The target is a bacterial DUF1817 domain-containing protein.

Target sequence: MVKYPKMREELLETLRSLADREYQHKVWLEGDYPPGIECDSFDEAVHFLYDDTVLAENPDAAIGVIIEDEKEASLMSAVCQAIDLVFEVLGTEVSDEEYIKSAEWTMVVEAALKALQVMEVRSQIAVKI

Starting minibinder sequence: PPASEQQREVRRRAREQFPDISWLDIIYPVGEARRAFLRAGRYGDFSAEELLERAAQRLREMQ

In silico complex, binder last:
């Protein structure tokens, strides 16, 4: 149980966007938004992790708030470290297409997938219990 | 990357209006308010003041 379950759902959506290369091309590059979304981009994922939450700066402080434990904090750290590497290599002023095409982007996708594999299952179990 | 201009303004206003509440306790209802505005189609059409006002309402409801 987390203090802000709606923000945990937003986190899961953010992770889904980072983990899904086809979504990134269809939505971020082509603007083919799914129902209920009229704008999305890599910048929105960054804003969530770095500004809307403390996940990028101090994921441990989010335990009990939007993540469940130290395992999830470690997964968030891995996602944000992968994004930091992309920014270190490419800078912060290039297009979403350039980020997605980079060799470093694979680490973002993989870290987000690993986080989802743990966190989506836990959220489904928590609802059922 | 450093906090966005809007986030800095929200934090400044929050310190003025709620000096006894830590930023860690305010950041999440602010983020929740921002996400609600985005889902309502208000992409960039909201201010730091609107974000903080909705966040303050959320905090009152949780008490």
């Amino acid at each position: 149980m987390v203090k802000y379950p709606k923000m945990r759902e937003e986190l899961l959506e953010t992770l889904r966007s980072l983990a899904d290369r086809e979504y990134q091309h269809k939505v971020w590059l082509e603007g083919d938004y799914p129902p209920g979304i009229e704008c999305d981009s890599f910048d929105e994922a960054v804003h969530f992790l770095y500004d809307d939450t403390v996940l990028a700066e101090n994921p441990d402080a989010a335990i009990g708030v939007i993540i469940e434990d130290e395992k999830e904090a470690s997964l968030m750290s891995a996602v944000c470290q992968a994004i930091d590497l992309v920014f270190e290599v490419l800078g912060t002023e290039v297009s979403d297409e350039e980020y997605i095409k980079s060799a470093e982007w694979t680490m973002v996708v993989e870290a987000a997938l690993k986080a989802l594999q743990v966190m989506e299952v836990r959220s489904q179990i928590a609802v059922k219990i | 990357p450093p906090a966005s201009e809007q986030q800095r303004e929200v934090r400044r206003r929050a310190r003025e209006q709620f000096p006894d509440i830590s930023w860690l306790d305010i950041i999440y209802p602010v983020g929740e308010a921002r996400r609600a505005f985005l889902r309502a189609g208000r992409y960039g059409d909201f201010s730091a003041e609107e974000l903080l006002e909705r966040a303050a309402q959320r905090l009152r409801e949780m008490q």

All structures and binding effects here are model predictions, and experiments might show something different.

The first trial made two replacements in the starting binder, Gln7 to Tyr and Leu24 to Met. Gln7, in the first helix, hydrogen-bonded to the backbone of the target's Asp51, while Leu24, in the second, rested against the target's Val54. The prediction: a much worse binder. Met24 still met Val54, and Tyr7 reached the target's His47, Asp51 and Asp52 but lacked the backbone bond. A bulky ring may fit this polar spot poorly, though either replacement could have been responsible. The starting design remained the incumbent, the design to beat.

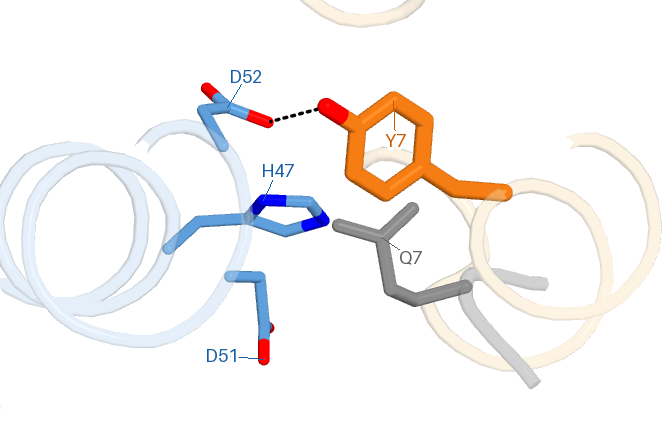
Gln7 to Tyr, with the old side chain gray, the new one orange, and the target's His47, Asp51 and Asp52 blue. Throughout, dashed lines are the polar contacts of just the one model drawn; the discussion ignores those that don't recur across predictions.

Next came Ala3 to Arg and Asp25 to Pro. Ala3, in the opening loop, grazed the target's Asp51, and Asp25 only brushed its Lys3 and Tyr4. When assessed, the variant was predicted to underperform the incumbent badly. The model could not place it reliably. Proline may have disturbed the second helix, but the two effects could not be separated.

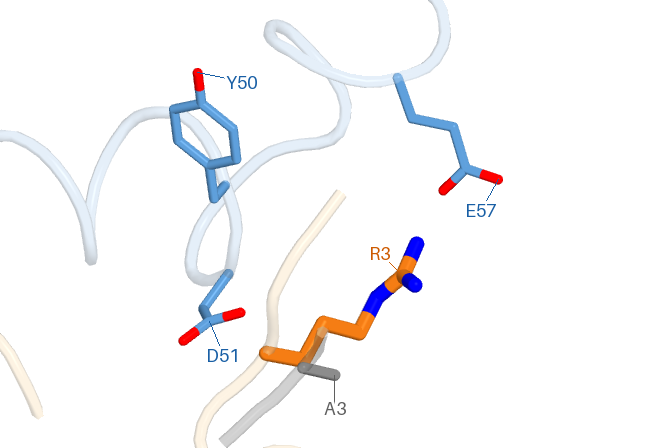
Ala3 to Arg, laid onto the incumbent's pose, with the target's Tyr50, Asp51 and Glu57.

Ile27 to Gly was paired with Arg39 to Lys, both in the second helix. Ile27 lay against the target's Asp52, Thr53 and Val54, and Arg39 formed a salt bridge with its Glu10. One would expect this variant to bind far more weakly than the incumbent. No dependable pose emerged. Lysine keeps the charge, whereas glycine removes a packing side chain and loosens helices, making it the likelier suspect.

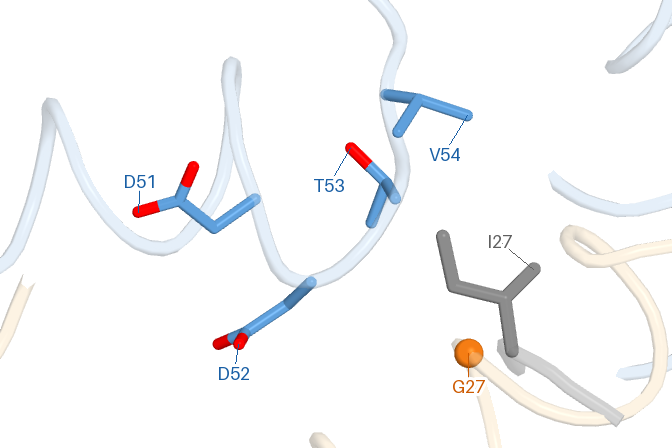
Ile27 to Gly, with the target's Asp51, Asp52, Thr53 and Val54.

The fourth trial combined Gln7 to His with Tyr43 to Ile. Gln7 had its bond to Asp51, while Tyr43, in a binder loop, touched the target's Glu38 and Cys39 and hydrogen-bonded to the Glu38 backbone. The forecast: no real change in binding. His7 preserved the bond to Asp51, and Ile43 retained only the Cys39 contact. Tyrosine's hydrogen bond thus seemed dispensable in this pairing. The incumbent stayed.

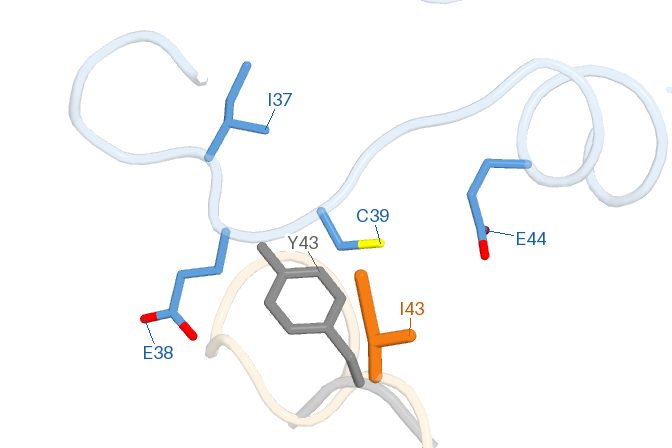
Tyr43 to Ile, with the target's Ile37, Glu38, Cys39 and Glu44.

Gln7 to Asn was tried alone, shortening the side chain that held the target's Asp51. On assessment, the modelled binder underperformed the incumbent. Asn7 kept the backbone bond, but the binder's Arg34 lost its salt bridge to the target's Glu44 and its hydrogen bond to His47. The shorter reach may have shifted the neighboring polar network.

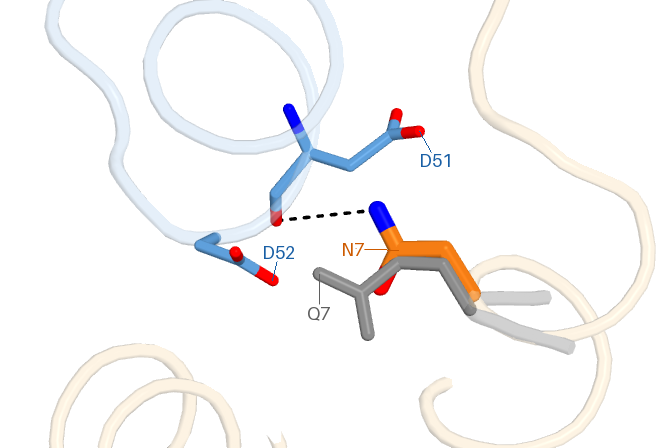
Gln7 to Asn, with the target's Asp51 and Asp52.

Gln7 to Arg then put a positive charge at the same Asp51 contact. One would expect this variant to bind more weakly than the incumbent. Arg7 formed a salt bridge with Asp51 but gave up the backbone bond. Apparently an exposed charge pair, which must compete with water, did not make up for glutamine's fit.

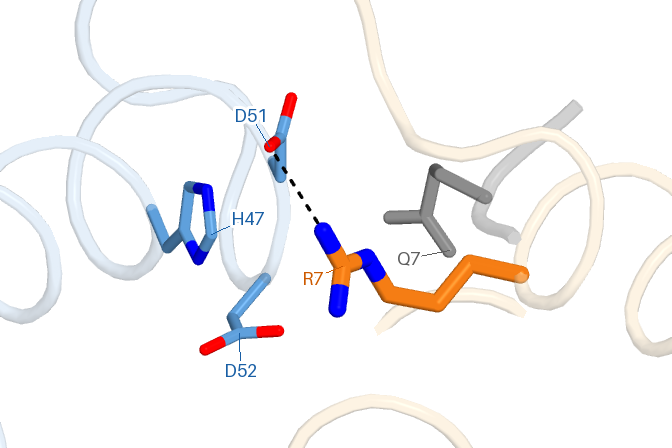
Gln7 to Arg, with the target's His47, Asp51 and Asp52.

Ala3 to Gln and Asp25 to Ser revisited the binder's light contacts with the target's Asp51, Lys3 and Tyr4. The computed result: a far worse binder. Its position on the target was uncertain. Proline could not be blamed this time, and losing the negative charge near Lys3 might explain both results at position 25. However, Ala3 had also changed on both occasions.

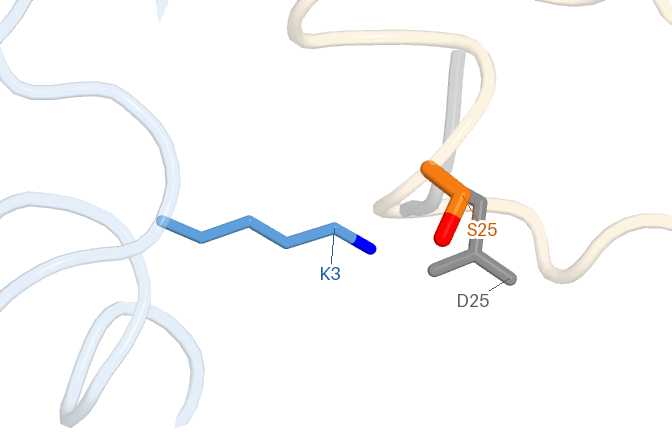
Asp25 to Ser, laid onto the incumbent's pose, with the target's Lys3.

Gly31 to Tyr altered a second-helix residue that only skimmed the target's Met7 and Asp52. Once assessed, the variant was predicted to fall far short of the incumbent. It found no convincing pose. Glycine probably lets the helix lie close to the target, leaving no room for a ring. A residue with little contact can still matter by being small.

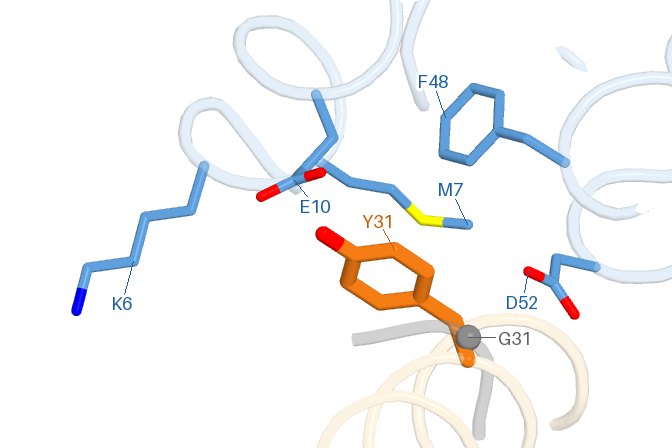
Gly31 to Tyr, with the target's Lys6, Met7, Glu10, Phe48 and Asp52.

The ninth trial joined Tyr43 to Met with Leu59 to Lys. Tyr43 contacted the target's Glu38 and Cys39, while Leu59, in the third helix, had only glancing contact with its Tyr4. One would expect much weaker binding than the incumbent's. The model settled on no trustworthy arrangement. Since isoleucine had been tolerated at 43, lysine may have upset the binder's own packing, although this was not isolated.

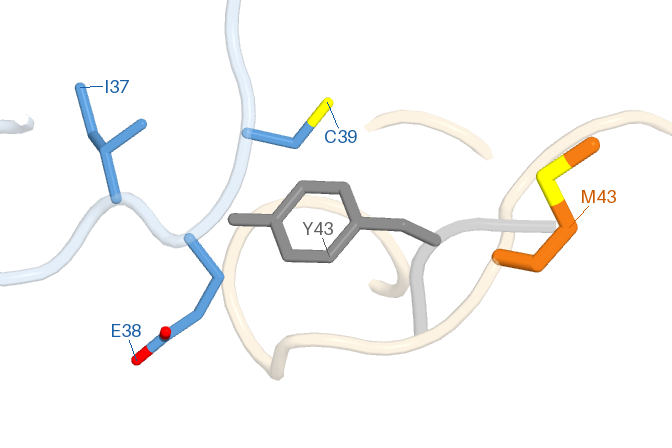
Tyr43 to Met, with the target's Ile37, Glu38 and Cys39.

Tyr43 to Glu came with Met62 to Trp. Tyr43 sat by the target's Glu38 and Cys39, and Met62, near the binder's end, leaned on its Lys3 and Tyr4. The prediction: a considerably worse binder. Again the placement was unreliable. Glutamate could have been repelled by the target's Glu38 and Glu44, or tryptophan could have crowded Tyr4.

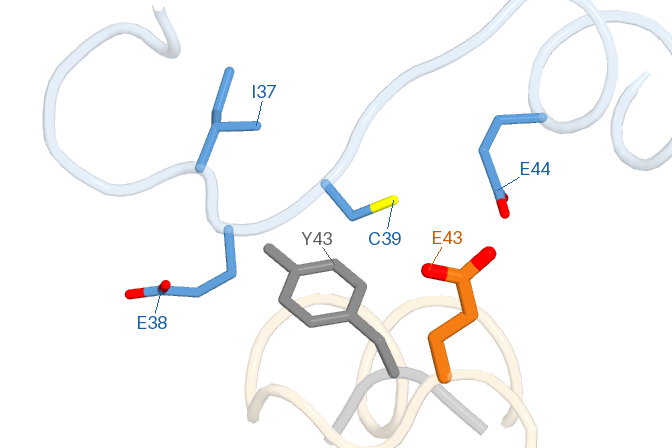
Tyr43 to Glu, with the target's Ile37, Glu38, Cys39 and Glu44.

Tyr28 to Leu was combined with Arg39 to Lys. Tyr28, in the second helix, covered the target's Tyr4, Thr53, Val65 and Ile66, and Arg39 paired with its Glu10. When assessed, the modelled variant performed like the incumbent and was not kept. Leu28 touched Tyr4, Met7 and Val65, while Lys39 bridged to both Glu10 and Glu13. This largely nonpolar patch seemed not to require a ring, and the tolerance of Lys39 strengthened the earlier suspicion of Gly27.

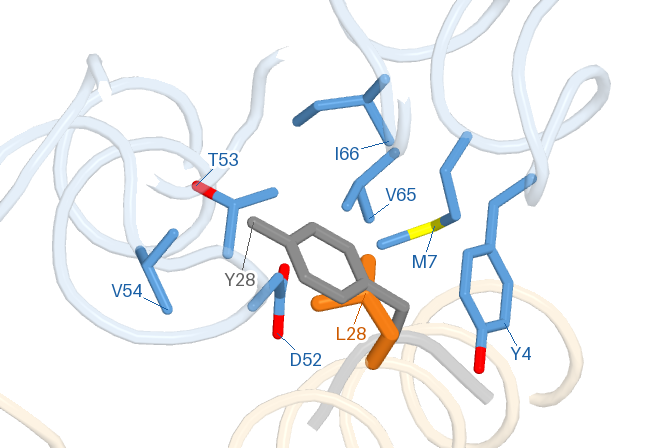
Tyr28 to Leu, with the target's Tyr4, Met7, Thr53, Val65 and Ile66.

Trp23 to Arg and Leu24 to Val changed neighbors in the second helix. Trp23 had no lasting target contact, and Leu24 rested on the target's Val54. One would expect this variant to bind more tightly, and it became the incumbent. Arg23 formed a salt bridge with the target's Glu57, while Val24 only grazed Val54 and Ala61. The binder's Gln7 and Arg11 also gained hydrogen bonds to Asp52 and the Asp51 backbone, respectively. The new charge pair plausibly helped, but the smaller valine may have contributed too.

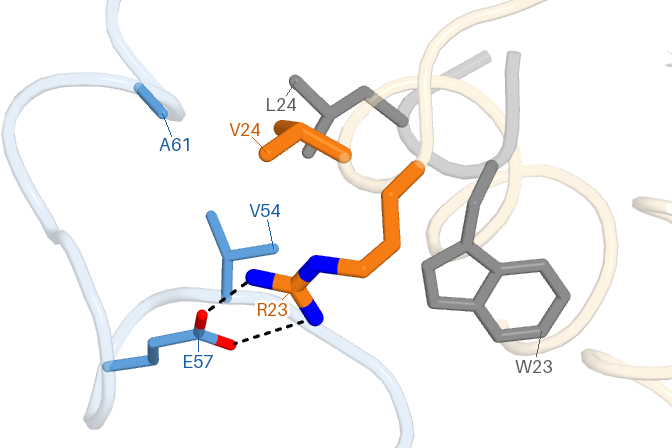
Trp23 to Arg and Leu24 to Val, with the target's Val54, Glu57 and Ala61.

Glu32 to Lys and Tyr43 to Leu were made on this new incumbent. Glu32, in the second helix, lay against the target's Tyr4 and Met7, and Tyr43 against its Glu38. The forecast: a much worse binder. No credible pose was found. Reversing the charge near the target's Lys6 may have caused repulsion, though Leu43 could not be cleared.

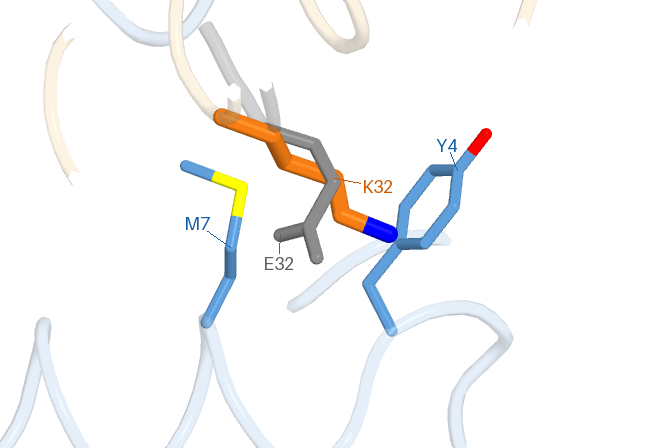
Glu32 to Lys, with the target's Tyr4 and Met7.

Pro29 to Leu changed a second-helix residue that now scarcely reached the target's Tyr4. On assessment, the variant was predicted to outperform the incumbent, and it took over. Leu29 settled against Tyr4, the binder's Val24 reached the target's Val65, and its Asp25 gained a salt bridge to Lys3 and a hydrogen bond to Tyr4. The longer nonpolar side chain probably covered the ring better, and removing proline may also have steadied the helix.

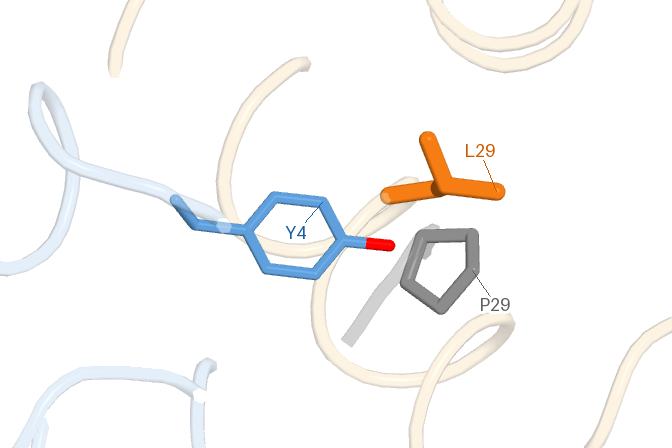
Pro29 to Leu, with the target's Tyr4.

Ser4 to Pro was paired with Tyr28 to Ile. Ser4, early in the first helix, brushed the target's His47 and Asp51. Tyr28 contacted its Tyr4, Thr53, Val54, Val65 and Ile66, and hydrogen-bonded to the Val54 backbone. One would expect tighter binding from this variant, which became the incumbent. Pro4 nestled against His47 and Asp51, while Ile28 met Tyr4, Met7, Thr53 and Ile66. Proline often suits a helix's first turn, and compact isoleucine may fit this patch snugly, but neither was tested alone.

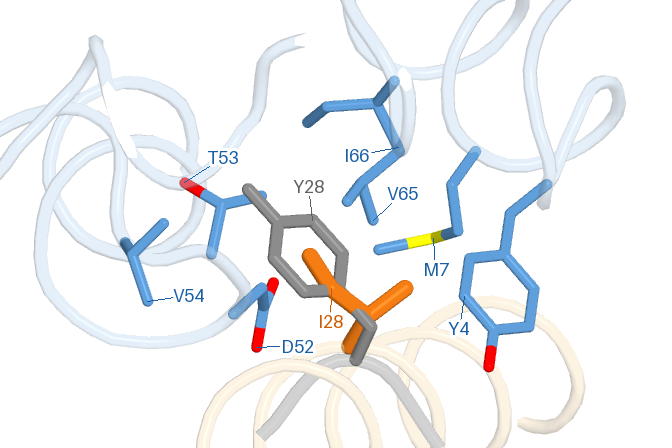
Tyr28 to Ile, with the target's Tyr4, Met7, Thr53, Val54, Val65 and Ile66.

Arg11 to Met accompanied Arg42 to Gln. Arg11, in the first helix, hydrogen-bonded to the target's Asp51 backbone, and Arg42, in a loop, just reached its Glu38. The computed result: a far worse binder. Neither new residue held a contact, and the binder's Pro4 and Gln7 both lost His47. Losing Arg11 may have loosened the first helix, and removing two positive charges probably reduced attraction to this acidic surface.

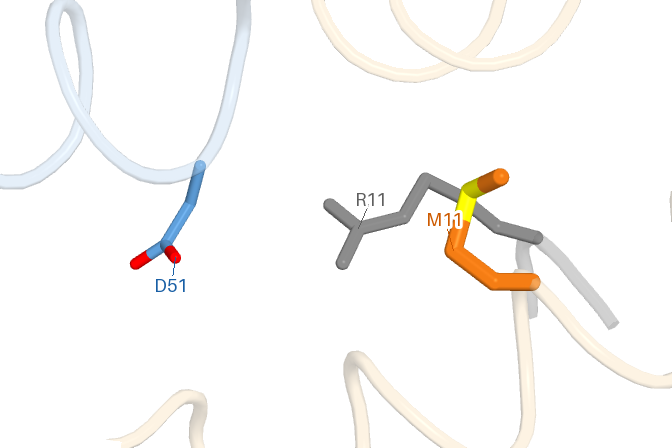
Arg11 to Met, with the target's Asp51.

Glu32 to Asn removed the charge from a residue resting on the target's Met7. When assessed, the modelled binder performed like the incumbent and was set aside. Asn32 kept the Met7 contact, suggesting that a negative charge was unnecessary here, even if a positive one might be unwelcome.

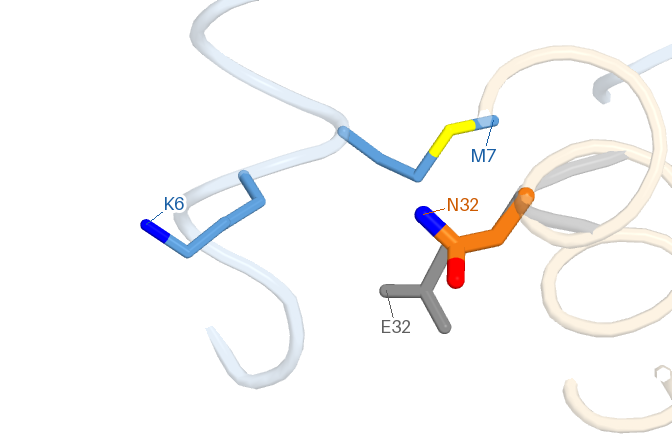
Glu32 to Asn, with the target's Lys6 and Met7.

Leu29 to Met was tried with Arg58 to Glu. Leu29 lay on the target's Tyr4, which Arg58, in the third helix, only skimmed. One would expect this variant to bind about as tightly as the incumbent, which stayed. Met29 maintained the Tyr4 contact, and Glu58 made no persistent one. Either nonpolar side chain seemed adequate at 29, while 58 appeared peripheral.

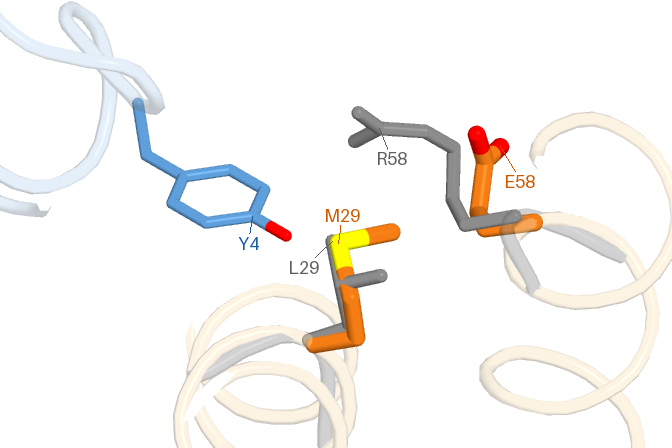
Leu29 to Met and Arg58 to Glu, with the target's Tyr4.

The best design overall carried Ser4 to Pro, Trp23 to Arg, Leu24 to Val, Tyr28 to Ile and Pro29 to Leu. It was predicted to bind far better than the starting design, with a confidently modelled interface.

Final sequence: PPAPEQQREVRRRAREQFPDISRVDIIILVGEARRAFLRAGRYGDFSAEELLERAAQRLREMQ

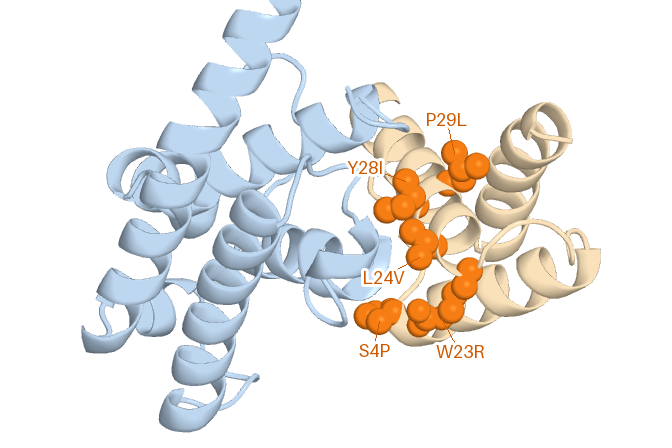
The final complex, with the target pale blue, the binder pale orange and side chains that differ from the start as orange spheres.

The predictions favored a binder whose second helix laid medium-sized nonpolar side chains at 24, 27, 28 and 29 across the target's Tyr4, Met7, Thr53, Val54, Val65 and Ile66, with glycine at 31. Around these, they favored complementary charges: binder Arg23 at the target's Glu57, Arg34 at Glu44 and Asp52, Arg35 at Glu10 and Glu44, arginine or lysine at 39 by Glu10, and Asp25 at Lys3. Arg34 and Arg35 were never replaced, so their importance was inferred from contacts alone. In the first helix, the preferred arrangement had Pro4 against the target's His47 and Asp51, with Gln7 and Arg11 hydrogen-bonded to the Asp51 backbone.

The clearest things to avoid in the binder were bulk at 31 and asparagine or arginine at 7. Paired replacements also argued, less certainly, against glycine at 27, lysine at 32 or 59, glutamate at 43, and removing Asp25 or the arginines at 11 and 42.